Mutations in a minibinder against a bacterial NIPSNAP domain-containing protein

Target, a bacterial NIPSNAP domain-containing protein: MFSEMSVQMQSGKTRFAGKMFKRFSLPMFLLFLLSANLFAQEHYTEGNVRVVNFYRTKPGQFDNYMKYLRANFLPTQEEAKKQGLIAGYSILLNTPVDQDDWDVAVVAIYKNFGNALDYNQADEDKMKKIQESHYKTSDEQKLDEMTSKRFDMRTYIGTKYLREVTLKPLK

Starting binder: MNLDHLLRRASDRERRVIQRAVRAMARFQAEADADDGDDDDDDDDDERLRKYQLRRAMQRLRALQT

Folding the sequences together gives this model.
């Protein structure tokens, strides 16, 4: 018994330092878990994350932009949803309050911030293949030319990352 | 990457989105090219930050394509 303890303590600085480090890391994990519970919001639960892109259509271009979204955004986002790259998507319309305000918003819906914001090469490759299949080309210049046409229909206003929350029921 | 025609048409905000995305991609590629190195420091946290910045930049660039 004592020699087994001695062997562990004497069998190497890796064991001793490793045990101290590993035991330090284990309490750190437990403190992390407890801290997460202490920070849980008592009034609401967190739901999906929405990445919302806001645009302002140029004069006379609203119908052209909606036609473009129907032809290109809809089928690619349906396929992305089927492949699990997004949880959903939607389009929102707004009556702008001034010339700097948006009139079309395009929403990608994710289950959490990790899915929305963490880089994942496999997911990027899948999305690229969806786009190439839809446009029937992998030619970068042709794809860039299509992007240039979008600048003729609308101006990018901004992007917001929103977390949906649900208020907890009253007791 | 053939971005000149986009930059000529882009608003100031759209141009900044493109420029930030180009810088984020260039930094990510330069780190991949220079990484023989290895694990000398706490690269995991730095790599996570660079990946996060790359993902955000790509999402905004994709917004310009939507």
């Amino acid at each position: 018994m004592f020699s087994e303890m001695s062997v562990q303590m004497q069998s190497g600085k890796t064991r001793f330092a490793g045990k101290m480090f590993k035991r330090f890391s284990l309490p750190m994990f437990l403190l992390f878990l407890l801290s997460a519970n202490l920070f849980a919001q008592e009034h609401y639960t967190e739901g999906n994350v929405r990445v919302v892109n806001f645009y302002r259509t140029k004069p006379g271009q609203f119908d052209n932009y909606m036609k473009y979204l129907r032809a290109n955004f809809l089928p690619t986002q349906e396929e992305a949803k089927k492949q699990g790259l997004i949880a959903g998507y939607s389009i929102l319309l707004n009556t702008p309050v001034d010339q700097d305000d948006w009139d079309v918003a395009v929403v990608a819906i994710y289950k959490n911030f990790g899915n929305a914001l963490d880089y994942n090469q496999a997911d990027e490759d899948k999305m690229k293949k969806i786009q190439e299949s839809h446009y029937k080309t992998s030619d970068e210049q042709k794809l860039d030319e299509m992007t240039s046409k979008r600048f003729d229909m609308r101006t990018y206003i901004g992007t917001k990352y929103l977390r949906e929350v649900t208020l907890k029921p009253l007791k | 990457m053939n971005l000149d025609h986009l930059l000529r048409r882009a608003s100031d905000r759209e141009r900044r989105v493109i420029q930030r995305a180009v810088r984020a991609m260039a930094r990510f590629q330069a780190e991949a090219d220079a990484d023989d190195g290895d694990d000398d420091d706490d690269d995991d946290d730095d790599e996570r930050l660079r990946k996060y910045q790359l993902r955000r930049a790509m999402q905004r660039l994709r917004a310009l394509q939507t």

All structures and binding outcomes described here were predicted by computer, and none was measured.

Following R to Q at position 13 and R to K at position 60 of the binder, the complex was predicted to be about equally stable. In helix 2, Q13 kept the arginine's hydrogen bond to the backbone of target I157 but lost its packing there. In helix 3, either residue at position 60 only grazed the target. The starting design was retained.

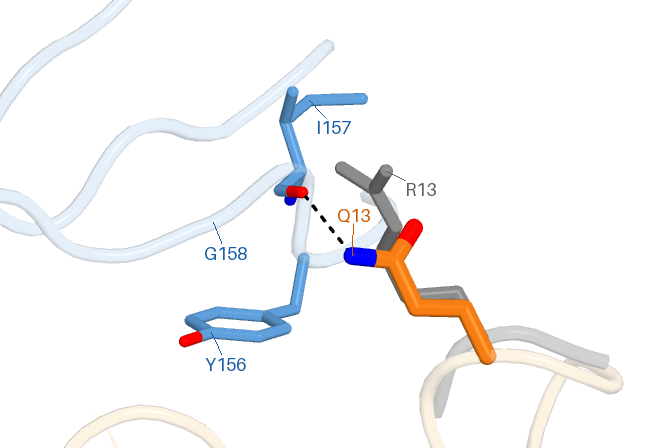
R to Q at position 13, with the old side chain in gray, the new one in orange, and target Y156, I157 and G158 in blue. In every panel, a dashed line is a polar contact in that particular model; the discussion ignores those that don't recur across predictions.

Swapped into the starting design, H to G at position 5 and Y to V at position 52 hardly altered predicted binding and were not kept. In helix 1, glycine gave up the histidine's contacts with target D144. In helix 3, V52 only brushed target L117, against which the tyrosine had rested. Neither original side chain appeared essential.

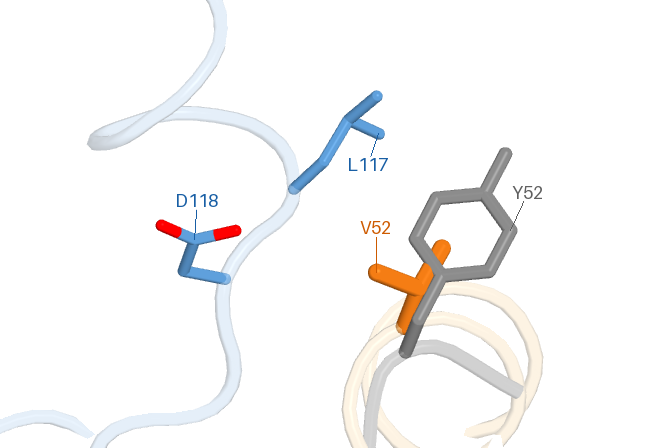
Y to V at position 52, beside target L117 and D118.

Against the target, the variant with E to G at position 14 and R to N at position 62 was predicted to perform worse than the starting design and was dropped. Binder E14 had lain against target F151 and Y156 and hydrogen-bonded to the Y156 backbone, while R62, in helix 3, had formed a salt bridge with target E124. Losing either could have mattered, but the variant could not be placed reliably.

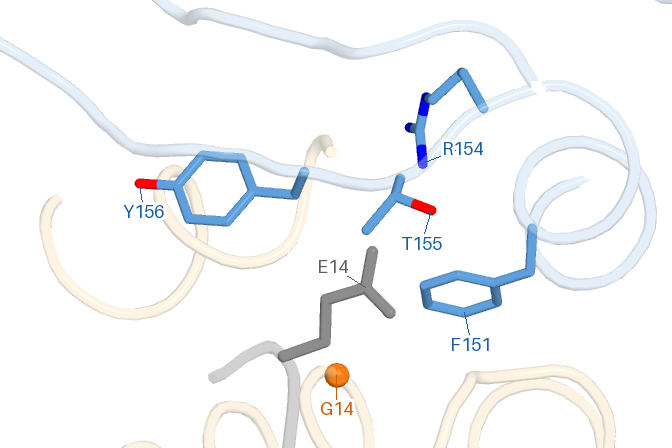
E to G at position 14, overlaid on the earlier pose near target F151 and Y156.

All told, the variant with H to R at position 5 and L to M at position 6 was expected to bind much like the starting design, which stayed in place. Binder H5 had contacted target D144, and L6 had sat against target T147 and F151. The variant's position on the target was uncertain, so contacts could not explain the result.

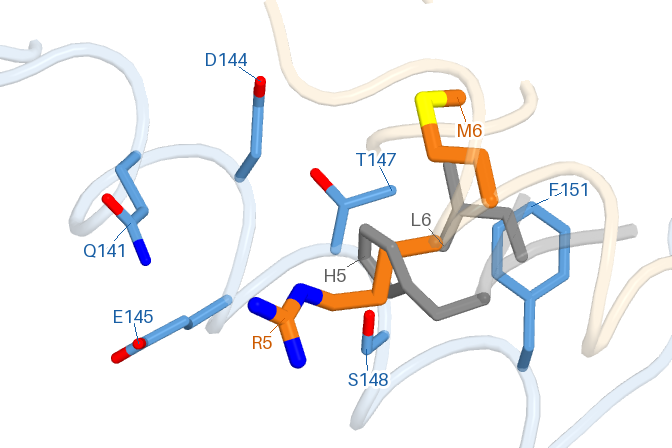
H to R at position 5 and L to M at position 6, with target D144, T147 and F151.

The binder bearing L to Y at position 3 and M to L at position 58 outperformed the starting design in the prediction and became the best design so far. Neither original residue had held a steady contact. In helix 3, L58 now packed against target Y119, while Y3, in a loop, lightly touched target D144. Binder H5 also gained contact with target E145. Leucine against an aromatic ring offered a plausible hydrophobic gain, although neither mutation was tested alone.

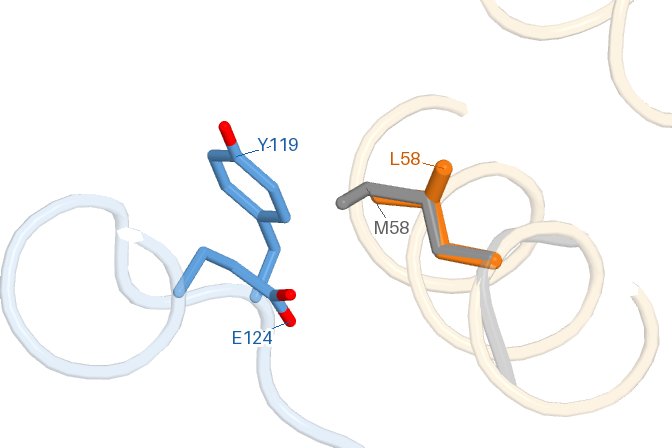
M to L at position 58, beside target Y119 and E124.

After D to E at position 44 and K to R at position 51, both in helix 3, the modelled complex was about as stable as that of the best design so far. Position 44 had no lasting target contact before or after. R51 lay against target Y119 as the lysine had, suggesting that either long, basic side chain served. Neither mutation was kept.

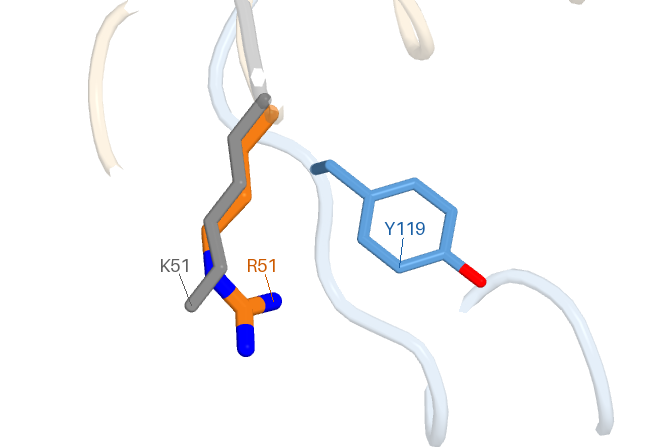
K to R at position 51, beside target Y119.

Introduced into the best design so far, R to F at position 62 and Q to K at position 65 impaired predicted binding and were discarded. Phenylalanine could not reproduce the salt bridge to target E124. Binder Q65, at the end of helix 3, had hydrogen-bonded to target D144 and, through its backbone, to target R150. With no dependable model of the new contacts, the cause remained open.

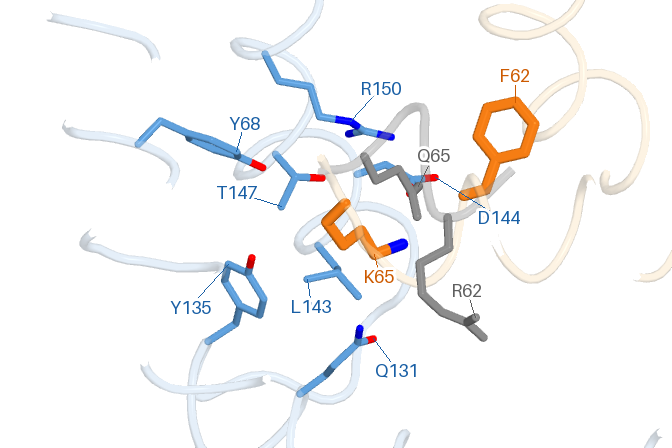
R to F at position 62 and Q to K at position 65, with target Q131, D144 and R150.

The variant with H to V at position 5 was predicted to perform better against the target than the best design so far and replaced it. Valine preserved the packing against target D144 and E145, and its backbone now supplied the hydrogen bond to D144. Binder R55 also gained a hydrogen bond to target Y110. Since glycine and arginine had brought no gain in paired trials, a compact nonpolar side chain may have seated helix 1 more favorably.

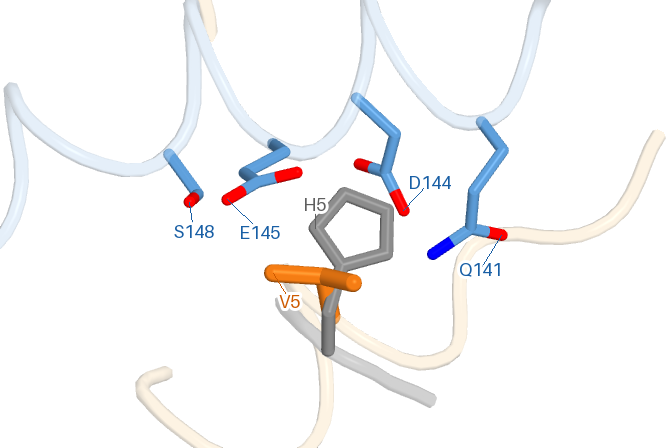
H to V at position 5, near target D144, E145 and S148.

Overall, the variant with L to A at position 54 and R to W at position 62 was expected to bind far more weakly than the best design so far and was rejected. The mutations shortened a side chain that had leaned on target Y119 and removed the charge paired with target E124. Both losses in helix 3 may have contributed, though no reliable bound arrangement emerged.

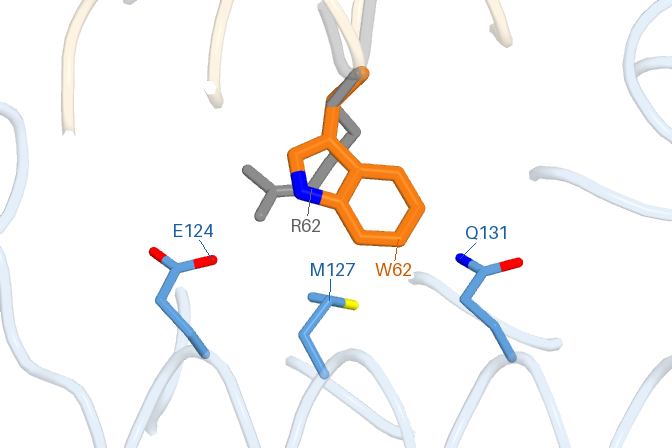
R to W at position 62, near target E124, M127 and Q131.

The binder bearing R to M at position 13 was computed to perform like the best design so far and was not kept. Methionine maintained packing against target Y156 and I157 but lacked the hydrogen bond to the I157 backbone, which therefore seemed dispensable.

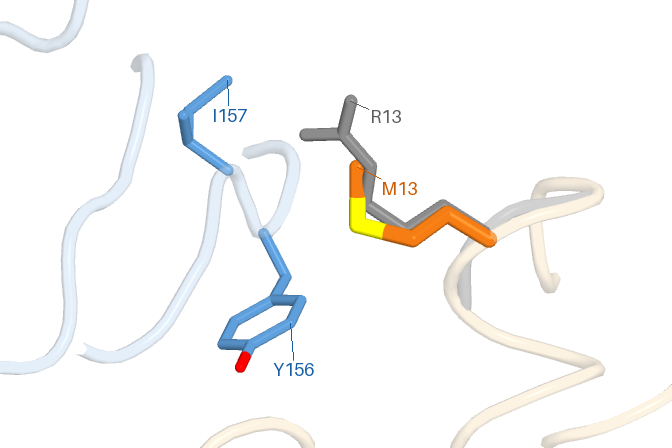
R to M at position 13, beside target Y156 and I157.

Following R to K at position 62, the complex was predicted to be less stable, so arginine stayed. Despite its positive charge, lysine scarcely reached target E124, and the salt bridge disappeared. Binder V5 also lost its contacts with target D144. This single mutation suggested that charge alone was insufficient, and that the pairing depended on arginine's longer reach or its broad, hydrogen-bonding guanidinium group.

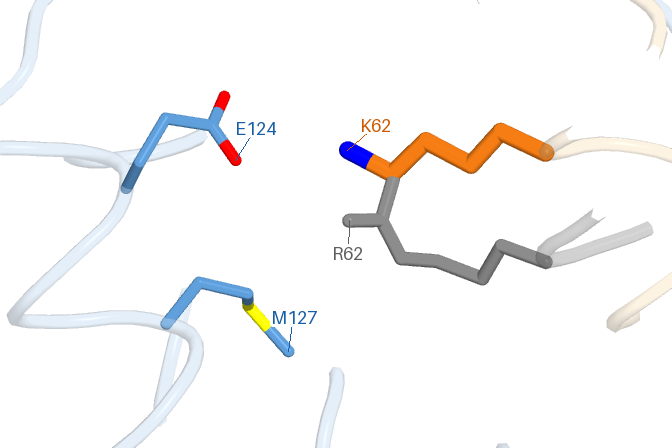
R to K at position 62, beside target E124 and M127.

Swapped into the best design so far, R to Y at position 13 left predicted binding about the same and was not adopted. Tyrosine rested against target Y156 but lost the contacts with I157, while the backbones of binder D4 and L6 gained hydrogen bonds to target D144. As with glutamine and methionine, the position appeared tolerant.

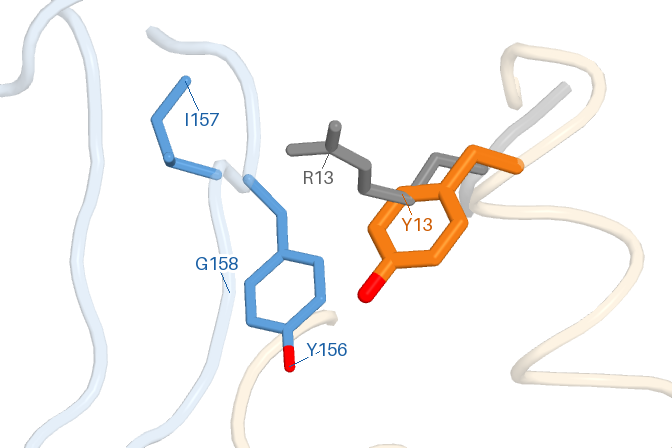
R to Y at position 13, near target Y156, I157 and G158.

Against the target, the variant with A to H at position 63 and T to E at position 66 was predicted to perform far worse than the best design so far and was dropped. Near the binder's C terminus, A63 had fitted against target N53 and Y156, and T66 against target F73 and V106, both also making backbone hydrogen bonds. Histidine may have crowded the site, or glutamate may have brought a charge into nonpolar surroundings. The variant's placement was too uncertain to tell.

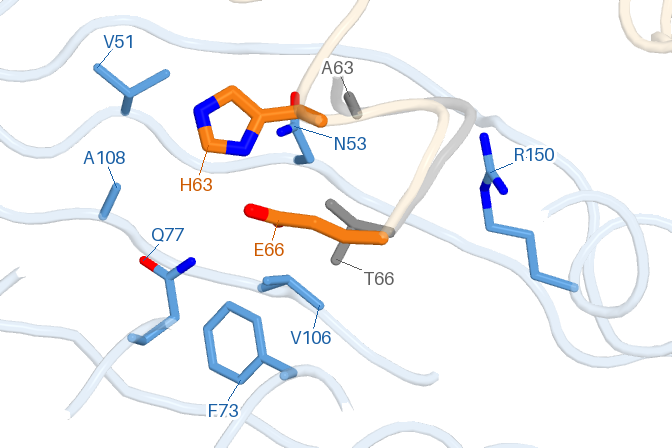
A to H at position 63 and T to E at position 66, with target N53, F73, V106 and R150.

The binder bearing N to K at position 2 and Q to H at position 59 was computed to outperform the best design so far, and both mutations were carried forward. In helix 3, H59 kept glutamine's hydrogen bond to the backbone of target A116 and exchanged the one to Y161 for packing against target V51, Y110 and Y161. Position 2, in a loop, merely shifted a glancing contact from target D144 to E140. Binder R56 and R60 gained hydrogen bonds to target Y161 and T159, respectively, while V5 and R55 lost theirs to target D144 and Y110. The histidine ring plausibly suited this partly aromatic patch, but its effect was not isolated.

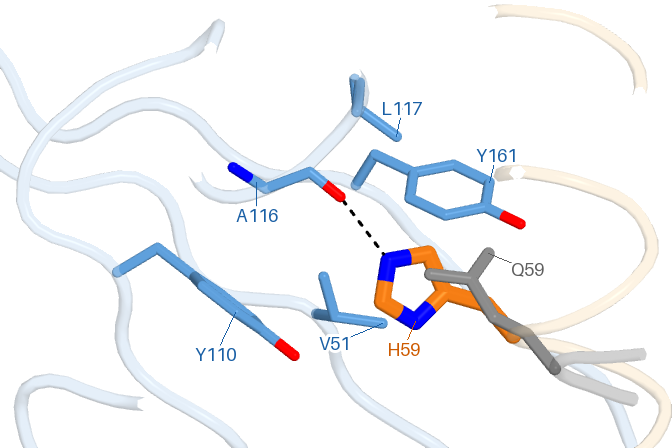
Q to H at position 59, among target V51, Y110, A116 and Y161.

Following R to K at position 55 and R to F at position 62, the modelled complex was far less stable, and neither mutation was kept. Binder R55 had run along target L117, D118 and Y119 and hydrogen-bonded to the A116 backbone, and both arginines had formed salt bridges with target E124. Disturbing them together may have undone this anchor, although the new contacts could not be established.

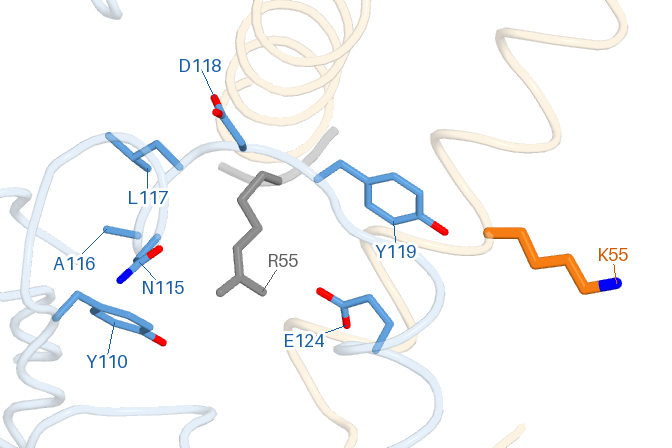
R to K at position 55, overlaid on the earlier pose near target A116, Y119 and E124.

Placed in the best design so far, L to M at position 6 and R to F at position 62 greatly impaired predicted binding and were discarded. Binder L6 had packed against target D144, S148 and F151, and the variant yielded no trustworthy structure for comparison. Loss of the salt bridge to target E124 was the likelier cause, since every variant lacking R62 had fared worse.

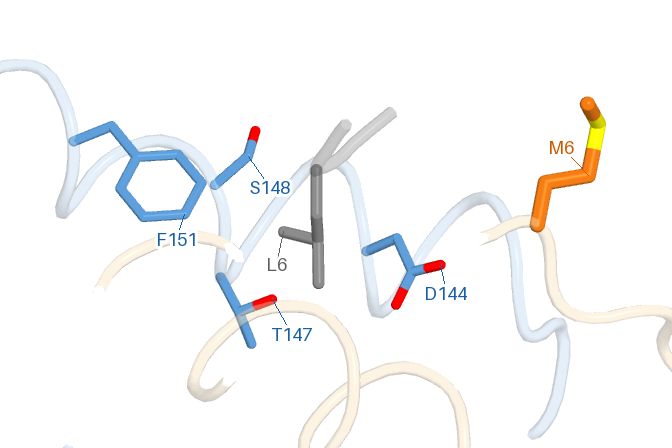
L to M at position 6, overlaid on the earlier pose near target D144, S148 and F151.

All told, the variant with L to M at position 6 and S to N at position 11 was predicted to bind more strongly than the best design so far and was adopted. M6 still packed against target S148 and F151, though no longer against D144, and its backbone hydrogen-bonded to D144 and S148. The backbones of binder D4 and V5 also gained bonds to D144, while R60 lost its bond to target T159. In a loop, N11 just reached target T155, where serine had made no steady contact. Better seating of helix 1 could explain the gain, but methionine was never tested alone and its earlier pairings had brought no improvement.

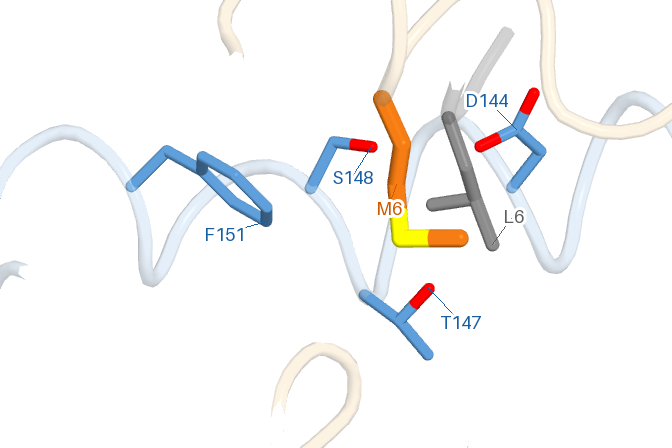
L to M at position 6, beside target D144, T147, S148 and F151.

The best design overall carried K2, Y3, V5, M6, N11, L58 and H59. It had a confidently modelled interface and was predicted to bind far better than the starting design.

Final binder: MKYDVMLRRANDRERRVIQRAVRAMARFQAEADADDGDDDDDDDDDERLRKYQLRRALHRLRALQT

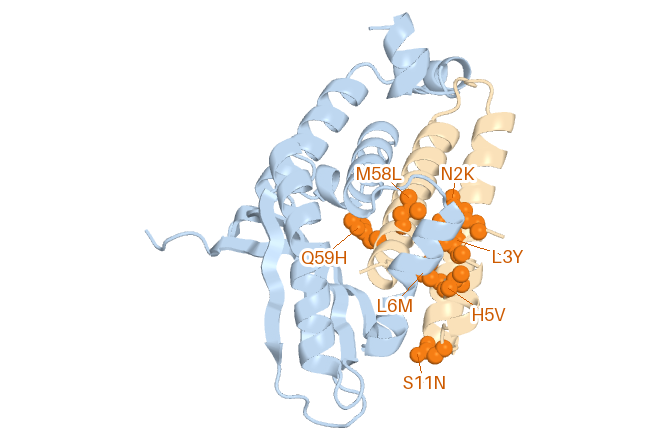
The final complex, with the target in pale blue, the binder in pale orange, and side chains that differ from the start as orange spheres.

The predictions favored a binder anchored through helix 3, with arginines at positions 55 and 62 paired with target E124. The evidence was clearest for R62, where even lysine fell short. Also favored, though only from paired mutations, were leucines at positions 54 and 58 against target Y119, histidine at 59 among target V51, Y110 and Y161, and small, uncharged residues at 63 and 66. In helix 1, the predictions favored valine at position 5 and accommodated leucine or methionine at 6 against target F151. Binder E14 contacted target F151 and Y156, and R9, which was never varied, paired with target D152. Binder position 13 tolerated varied side chains, and positions 44, 51 and 60 accepted conservative changes. The predictions weighed against replacing R62 and, less directly, against glycine at 14, alanine at 54, lysine at 55, and added bulk or charge at the binder's C terminus.